Engineer: The starting design is an antibody Fv: VH: QVQLVQSGAEVKKPGASVKVSCKASGYGVLLSLLHWVRQAPGQRPEWMGWINLQNGVTKYSQKFQDRVNLTRDTSASTVFMELINLRFEDTAIYYCIRFGYHAPWGQGTLVTVSS VL: EIVLTQSPLSLPVTLGQPASISCRSSQDLDYRGRPKFLNWFQQRPGQSPRRLIYKTSKRSSGVPDRFSGSGSGTDFTLRISRVEAEDIGVYYCMQDLKEPLTFGQGTRLEIK

Its target is a pectinesterase inhibitor domain-containing protein from asterids: MRGRNRIALSDCIDCFQDAIDNLHDSLNVLRSLTGKTFGSKIGDITTWVSGALTDQDTCLDGFDSVQNIRQVTLVQNLVTYVTYVTSNALALVSKLATTGPESLINLRW

Here is the predicted structure of the unmutated complex.
Amino acid sequence: MRGRNRIALSDCIDCFQDAIDNLHDSLNVLRSLTGKTFGSKIGDITTWVSGALTDQDTCLDGFDSVQNIRQVTLVQNLVTYVTYVTSNALALVSKLATTGPESLINLRW
Amino acid sequence: QVQLVQSGAEVKKPGASVKVSCKASGYGVLLSLLHWVRQAPGQRPEWMGWINLQNGVTKYSQKFQDRVNLTRDTSASTVFMELINLRFEDTAIYYCIRFGYHAPWGQGTLVTVSS
Amino acid sequence: EIVLTQSPLSLPVTLGQPASISCRSSQDLDYRGRPKFLNWFQQRPGQSPRRLIYKTSKRSSGVPDRFSGSGSGTDFTLRISRVEAEDIGVYYCMQDLKEPLTFGQGTRLEIK
Repeated sequence: MRGRNRIALSDCIDCFQDAIDNLHDSLNVLRSLTGKTFGSKIGDITTWVSGALTDQDTCLDGFDSVQNIRQVTLVQNLVTYVTYVTSNALALVSKLATTGPESLINLRW
Repeated sequence: QVQLVQSGAEVKKPGASVKVSCKASGYGVLLSLLHWVRQAPGQRPEWMGWINLQNGVTKYSQKFQDRVNLTRDTSASTVFMELINLRFEDTAIYYCIRFGYHAPWGQGTLVTVSS
Repeated sequence: EIVLTQSPLSLPVTLGQPASISCRSSQDLDYRGRPKFLNWFQQRPGQSPRRLIYKTSKRSSGVPDRFSGSGSGTDFTLRISRVEAEDIGVYYCMQDLKEPLTFGQGTRLEIK
């Protein structure tokens, strides 16, 4: 067994499965937002997106003591890029939360 | 490998404000959320909010929203928690936290509010 | 907000014996059938808390395998298979399903 590399990769896959579930839930709620549900649901979306970011951090942390081979470096680079994109998505969700449901109407126009 | 080092203890009078710093170091920390919790003597920890060091996005607990302000200095990899209009019940140890696999807590900053 | 209730609040144990701490949530912590939103922290006297368990059952970095977490729905458990002297302290559960993040009252583990 390639012990630490396989364990780190397996933990990272688990973390990404959880992150993907959170992001899918966020998208589903975003698609169905109404003025009536906006306040409570935007809070849920914020929590799920921030949770996905934490899952990605957990994945990266698992590689701290792993042998630095080309395959591990590739995974770390991809996860770092996805983390950057997720962080930007969190910023957009935050802007949506502060501007209110009016911003949904403006985006469609 | 992420390390969180906080500023030192503070003694304040009621009505004053306090600003606690948390310097973060380590791989990937700039993309992370830094959470703040406090723990009054003999009490459970109480979540105050988080800030994303990369872009300054914040989320606050409703309890603290009118009195807490989280800010950052990206060039120094430092976040700040400011709590205004201090009361006696704000006496607590204040912690910054980065969740994730390691989940480091800062060493804590005791804020004492006394007359 | 989600209220977490720990039991017992005080837990005297004999060294080398097992210990078990319960955490009950006021709301179901299973999301999409995933009971992954319960964490356990240990706070030794005079120290910052450290996380032992995340996602209900995963050990954090550097946590000995004598610590384990389990549970689903509203009922969660932290187990220590063999208590050691260094395990003295207060243990907190915490949920991260919904903000605000909330903690249990704490369970003080003491050696008899």

How does the antibody sit?

Analyst: It lies across helices. All structures and binding effects here are computed, reflecting a model's judgment of the interface rather than measurements. Numbering is sequential along each chain; H: and L: mark the heavy and light chains, and unprefixed residues are the target's.

H:Leu33 and H:Trp50 cover an uncharged patch around Ser50, Leu53 and Leu90, while CDR-H2 hydrogen-bonds to Ser87. CDR-H3 meets Asp57 and Asp61, and light-chain arginines and lysines face Asp14, Asp18, Asp21, Asp25 and Asp55.

Engineer: H:Asn52 hydrogen-bonds to Ser87, and H:Phe99 grazes Thr54. What about H:asparagine 52 to arginine with H:phenylalanine 99 to tryptophan?

Analyst: That design ranks far worse than the start. Its placement is too uncertain for contacts to explain the loss. Either larger side chain might be hard to accommodate.

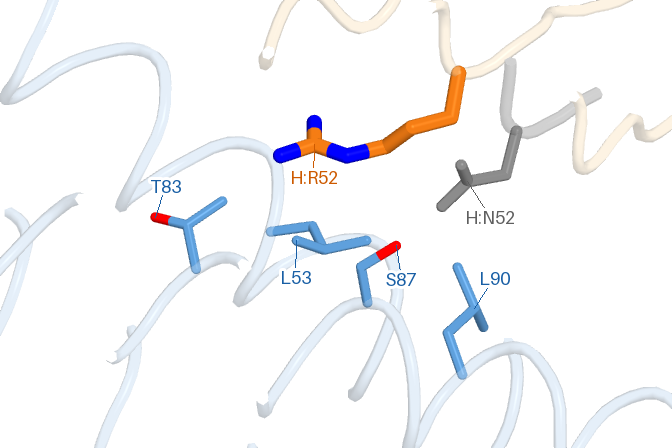
H:asparagine 52 to arginine, old side chain gray and new orange, with target residues Leu53, Thr83, Ser87 and Leu90 blue. Dashes in these pictures mark polar contacts in a single prediction; some don't hold up in repeat predictions, and the text doesn't count them.

Engineer: H:Arg98 forms salt bridges with Asp57 and Asp61. Suppose H:arginine 98 to lysine accompanies H:asparagine 52 to proline, at the Ser87 contact?

Analyst: It is predicted to bind worse than the start. Lysine keeps the bridges, but proline finds no stable partner, and the bond from H:Ser32 to Asp57 disappears. Proline may distort the loop, though neither change is isolated.

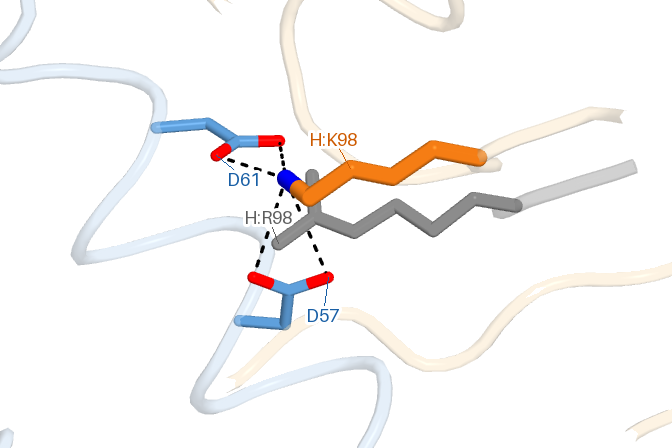
H:arginine 98 to lysine, beside Asp57 and Asp61.

Engineer: And H:arginine 98 to asparagine, at those same aspartates, with L:arginine 34 to phenylalanine? L:Arg34 pairs with Asp18 and Asp21.

Analyst: A predicted loss against the start. Asparagine hydrogen-bonds to Asp57, while phenylalanine makes no lasting contact. Removing positive charge opposite this acidic surface probably hurts, but each change's share is unknown.

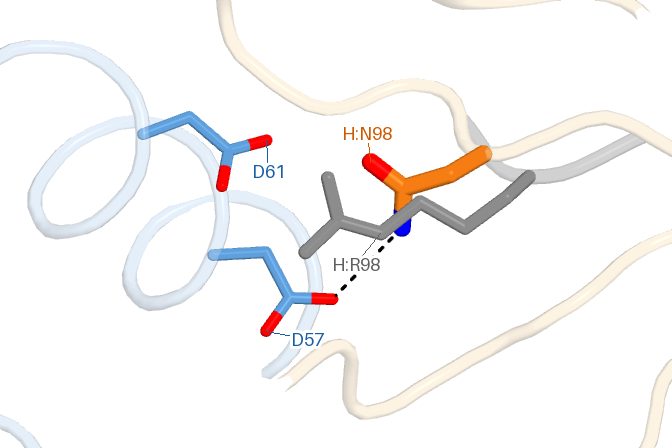
H:arginine 98 to asparagine, with Asp57 and Asp61.

Engineer: H:Leu33 rests against Ser50 and Leu53. How does H:leucine 33 to tyrosine fare?

Analyst: It is a far poorer predicted binder than the start. No reliable arrangement emerges, so I can only infer that the long, polar-tipped ring fits badly in leucine's space.

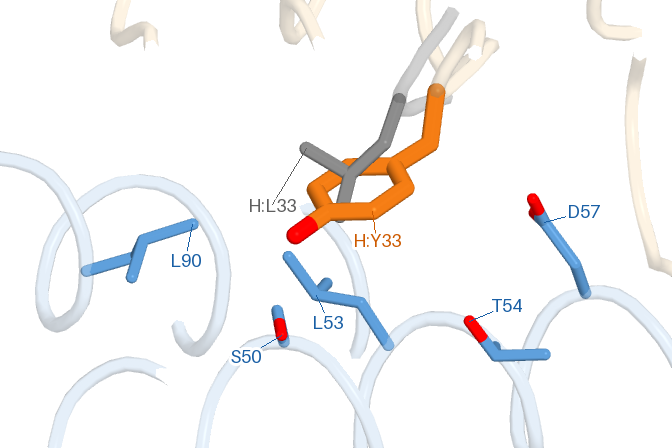
H:leucine 33 to tyrosine, near Ser50, Leu53 and Leu90.

Engineer: What about H:asparagine 52 to leucine with H:asparagine 55 to histidine? Both asparagines hydrogen-bond to Ser87.

Analyst: This ranks better and becomes the incumbent, the best design so far, on which further changes build. H:Leu52 lies against Ser87 and Leu90. H:His55 hydrogen-bonds to Ser87 and Asn88 and touches Ala91. Nonpolar contact with Leu90 or histidine's wider reach could explain the gain; this design cannot separate them.

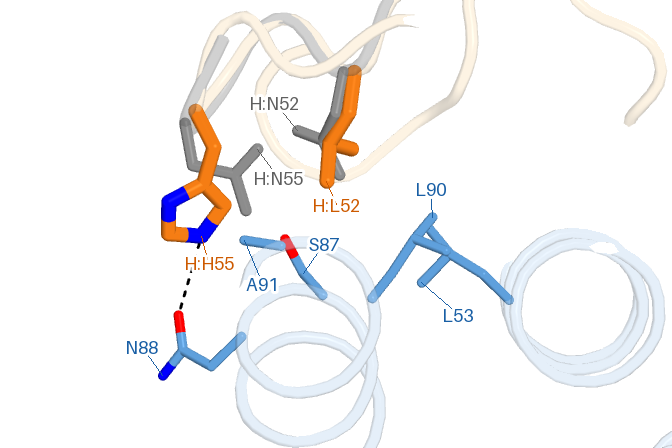
H:asparagine 52 to leucine and H:asparagine 55 to histidine, with Ser87, Asn88, Leu90 and Ala91.

Engineer: H:Val57 touches Ala91 and Ser94. What does H:valine 57 to tryptophan do?

Analyst: The design ranks worse than the incumbent. Tryptophan keeps those contacts and reaches Lys95, but H:His55 loses its bond to Ser87. The bulky ring may nudge the loop out of position.

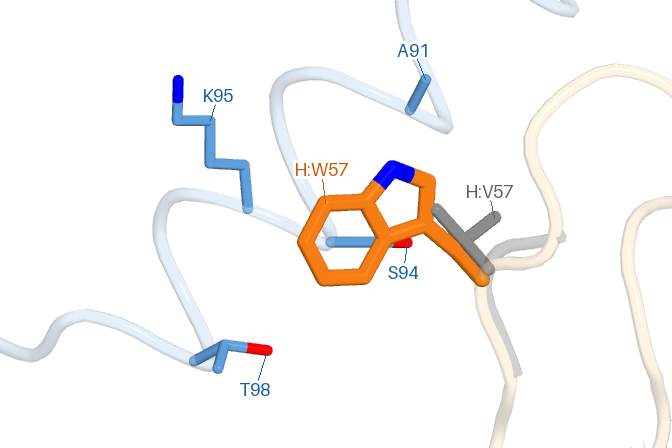
H:valine 57 to tryptophan, beside Ala91, Ser94 and Lys95.

Engineer: H:Trp50 covers Thr46, Ser50 and Leu90, and H:Leu52 meets Ser87 and Leu90. What of H:tryptophan 50 to leucine with H:leucine 52 to phenylalanine?

Analyst: A large predicted loss. H:Leu50 only brushes Ser50, H:Phe52 sits against Leu53 and Ser87, and H:Leu33 loses Leu53. Moving the bulk apparently disrupts this cluster, though either change could be responsible.

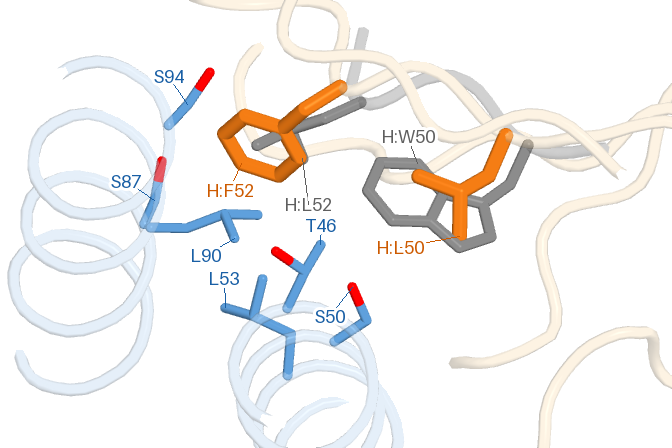
H:tryptophan 50 to leucine and H:leucine 52 to phenylalanine, with Thr46, Ser50, Leu53, Ser87 and Leu90.

Engineer: And H:arginine 98 to tyrosine alone, where arginine bridges Asp57 and Asp61?

Analyst: It ranks about level with the incumbent, so arginine stays. Tyrosine leans on Asp57, while hydrogen bonds appear from H:Ser32 to Asp57 and from the H:His102 backbone to Asp61. These may offset the missing charge.

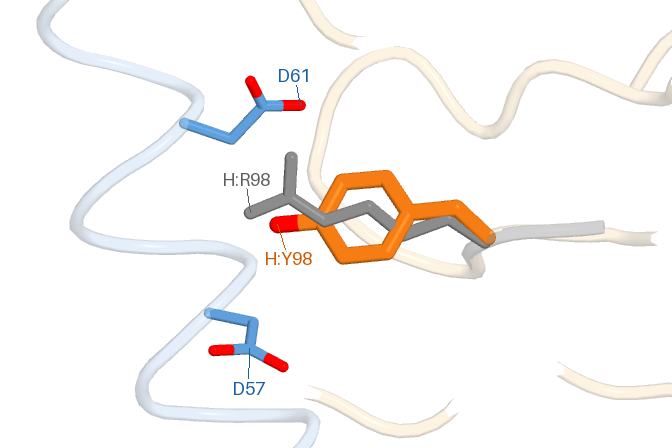
H:arginine 98 to tyrosine, next to Asp57 and Asp61.

Engineer: L:Tyr31 hydrogen-bonds to Asp25. What follows from L:tyrosine 31 to phenylalanine?

Analyst: Predicted binding is essentially unchanged, and tyrosine is kept. Without the hydroxyl, the ring rests against Asp25 and Trp48, plausibly trading a hydrogen bond for packing of similar value.

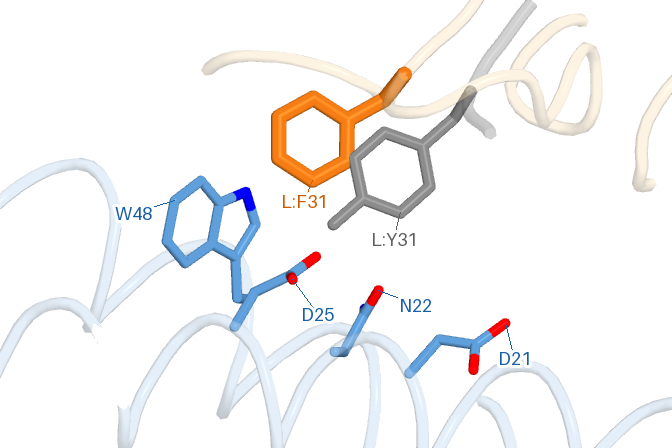
L:tyrosine 31 to phenylalanine, near Asp25 and Trp48.

Engineer: L:Lys55 forms salt bridges with Asp18 and Asp55. How about L:lysine 55 to asparagine?

Analyst: That makes a poorer predicted binder. Asparagine scarcely reaches Asp18, and L:Lys36 also loses its bridge there. A short, neutral side chain seems unable to replace a long, positive one between these carboxylates.

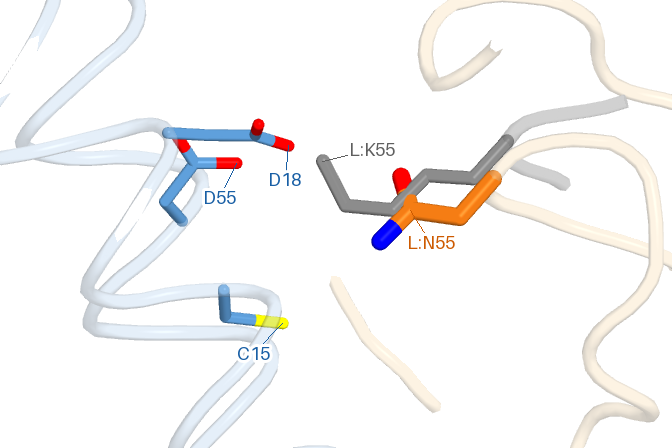
L:lysine 55 to asparagine, with Cys15, Asp18 and Asp55.

Engineer: H:Gly100 makes only glancing contact with Asp57, Thr58 and Asp61. What about H:glycine 100 to serine?

Analyst: A predicted gain, so serine joins H:Leu52 and H:His55 in the incumbent. It fits against Asp57 and Asp61 and hydrogen-bonds to the latter. The H:His102 backbone also bonds to Asp61, although H:Arg98 loses its bridge there. Serine probably fills a small gap while offering the carboxylate a donor.

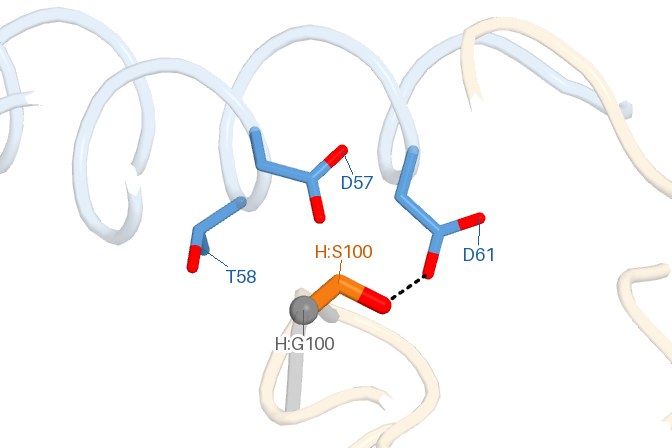
H:glycine 100 to serine, beside Asp57, Thr58 and Asp61.

Engineer: H:Gln54 touches Tyr84 and hydrogen-bonds to Ser87. How does H:glutamine 54 to asparagine compare?

Analyst: It ranks about the same as the new incumbent and is not adopted. The shorter amide keeps the Ser87 bond but leaves Tyr84, while H:Tyr27 gains contact with Gln76. The Tyr84 contact may be minor or compensated.

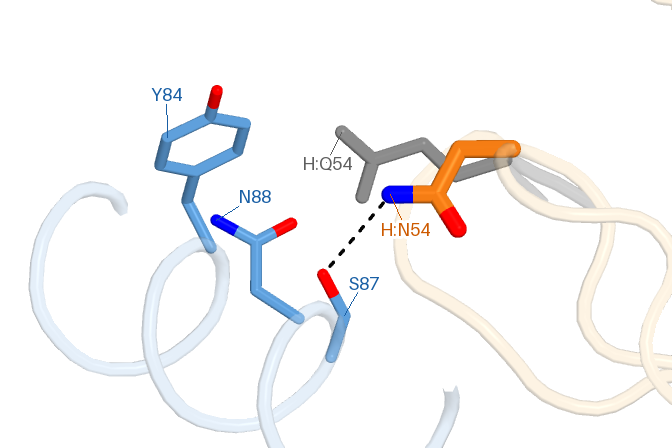
H:glutamine 54 to asparagine, with Tyr84, Ser87 and Asn88.

Engineer: Consider H:leucine 33 to glutamine with L:lysine 58 to histidine. The leucine contacts Ser50 and Leu53; the lysine now bridges Asp11 and Asp14.

Analyst: This design is predicted to bind far worse. Glutamine hydrogen-bonds to Ser50, but H:Trp50 loses its contact there, and histidine hardly engages either aspartate. Added polarity in the hydrophobic cluster, the lost salt bridges, or both could be the cause.

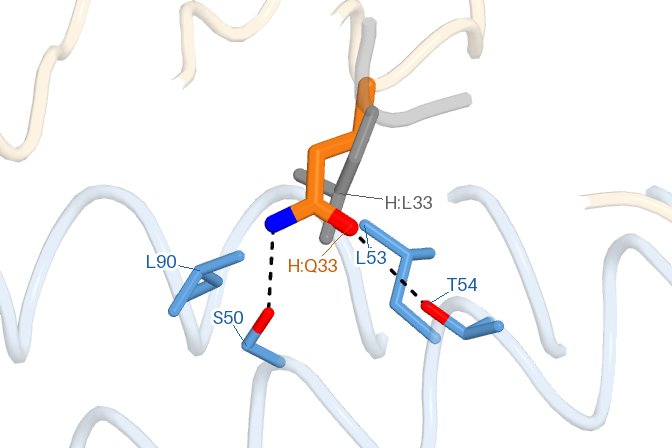
H:leucine 33 to glutamine, near Ser50, Leu53 and Leu90.

Engineer: What about H:glutamine 54 to arginine, at the Tyr84 and Ser87 contacts, with L:leucine 97 to lysine? L:Leu97 just skims Thr47.

Analyst: The ranking hardly moves, and the incumbent stands. Arginine lies against Tyr84 and hydrogen-bonds to it and Asn88; lysine remains at the fringe of Thr47. Both positions look tolerant, although opposing effects could cancel.

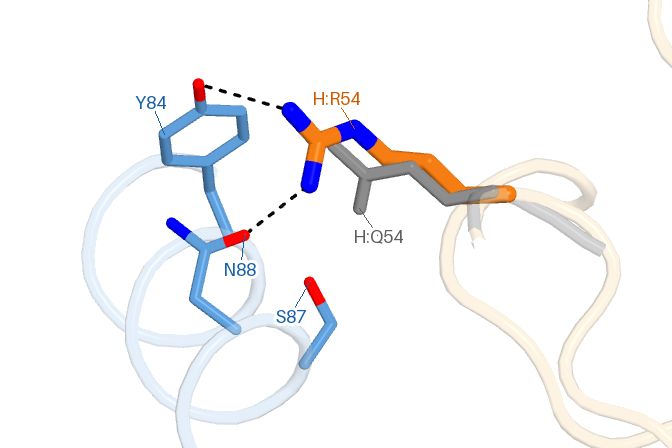
H:glutamine 54 to arginine, beside Tyr84, Ser87 and Asn88.

Engineer: And H:leucine 33 to phenylalanine, where leucine meets Ser50 and Leu53?

Analyst: It ranks worse. The ring keeps those contacts and adds Leu90, but H:Trp50 loses Ser50 and Leu90, and H:Leu52 loses Ser87. It likely crowds its neighbours, which would also fit the tyrosine result here.

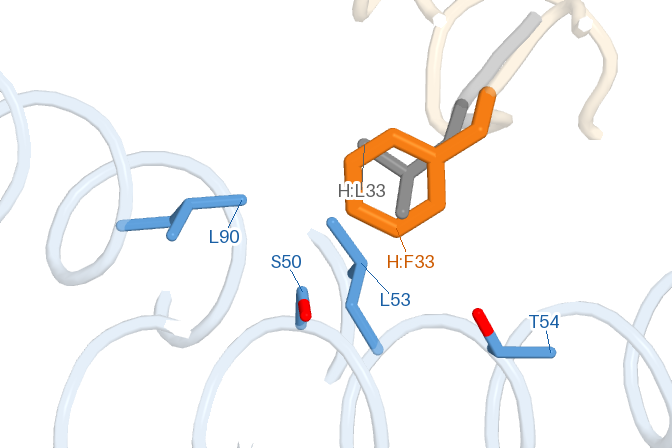
H:leucine 33 to phenylalanine, with Ser50, Leu53 and Leu90.

Engineer: In the incumbent, H:His55 hydrogen-bonds to Asn88 and touches Ala91. What does the reversal, H:histidine 55 to asparagine, do?

Analyst: It is predicted to bind about equally well, and histidine remains. Asparagine bonds to the Ser87 backbone, while H:Leu52 trades Leu90 for Leu53. This suggests leucine supplied most of the earlier paired gain, though H:Ser100 is now present too.

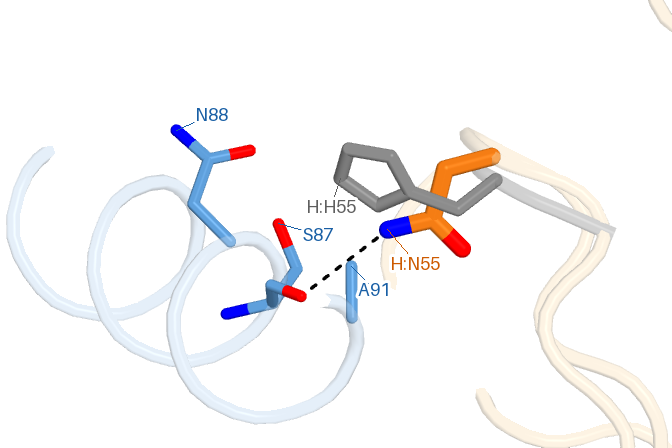
H:histidine 55 to asparagine, near Ser87, Asn88 and Ala91.

Engineer: Which design is best overall?

Analyst: The one combining H:asparagine 52 to leucine, H:asparagine 55 to histidine and H:glycine 100 to serine. It ranks far better than the start, and its interface is confidently predicted.

Its sequence is: VH: QVQLVQSGAEVKKPGASVKVSCKASGYGVLLSLLHWVRQAPGQRPEWMGWILLQHGVTKYSQKFQDRVNLTRDTSASTVFMELINLRFEDTAIYYCIRFSYHAPWGQGTLVTVSS VL: EIVLTQSPLSLPVTLGQPASISCRSSQDLDYRGRPKFLNWFQQRPGQSPRRLIYKTSKRSSGVPDRFSGSGSGTDFTLRISRVEAEDIGVYYCMQDLKEPLTFGQGTRLEIK

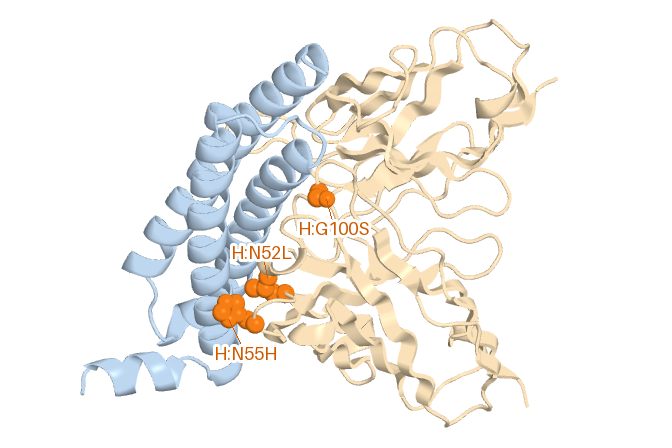
The whole final complex, target pale blue and binder pale orange, with side chains that differ from the start as orange spheres.

Engineer: What does this target want from a binder?

Analyst: Over the patch around Ser50, Leu53 and Leu90, the predictions favor closely fitted hydrophobic side chains: H:Leu33, H:Trp50 and H:Leu52. Beside Asp61 they favor a small hydrogen-bond donor, H:Ser100, with H:Tyr101 and H:His102 alongside. Opposite the aspartates around Asp18 they favor long, positive side chains, most clearly L:Lys55; the evidence for L:Arg34 and L:Lys58 comes from paired changes.

There is latitude elsewhere. H:54 and H:55 accept other hydrogen-bonding residues, L:31 accepts phenylalanine, and tyrosine can stand in for H:Arg98, so not every salt bridge appears essential.

The predictions argue against aromatic rings at H:33, tryptophan at H:57 and stripping positive charge from the light-chain contacts. Less certainly, since each came with another change, they disfavor glutamine at H:33, leucine at H:50, and arginine, proline or phenylalanine at H:52. Avoid extra bulk that gains a contact at its neighbours' expense.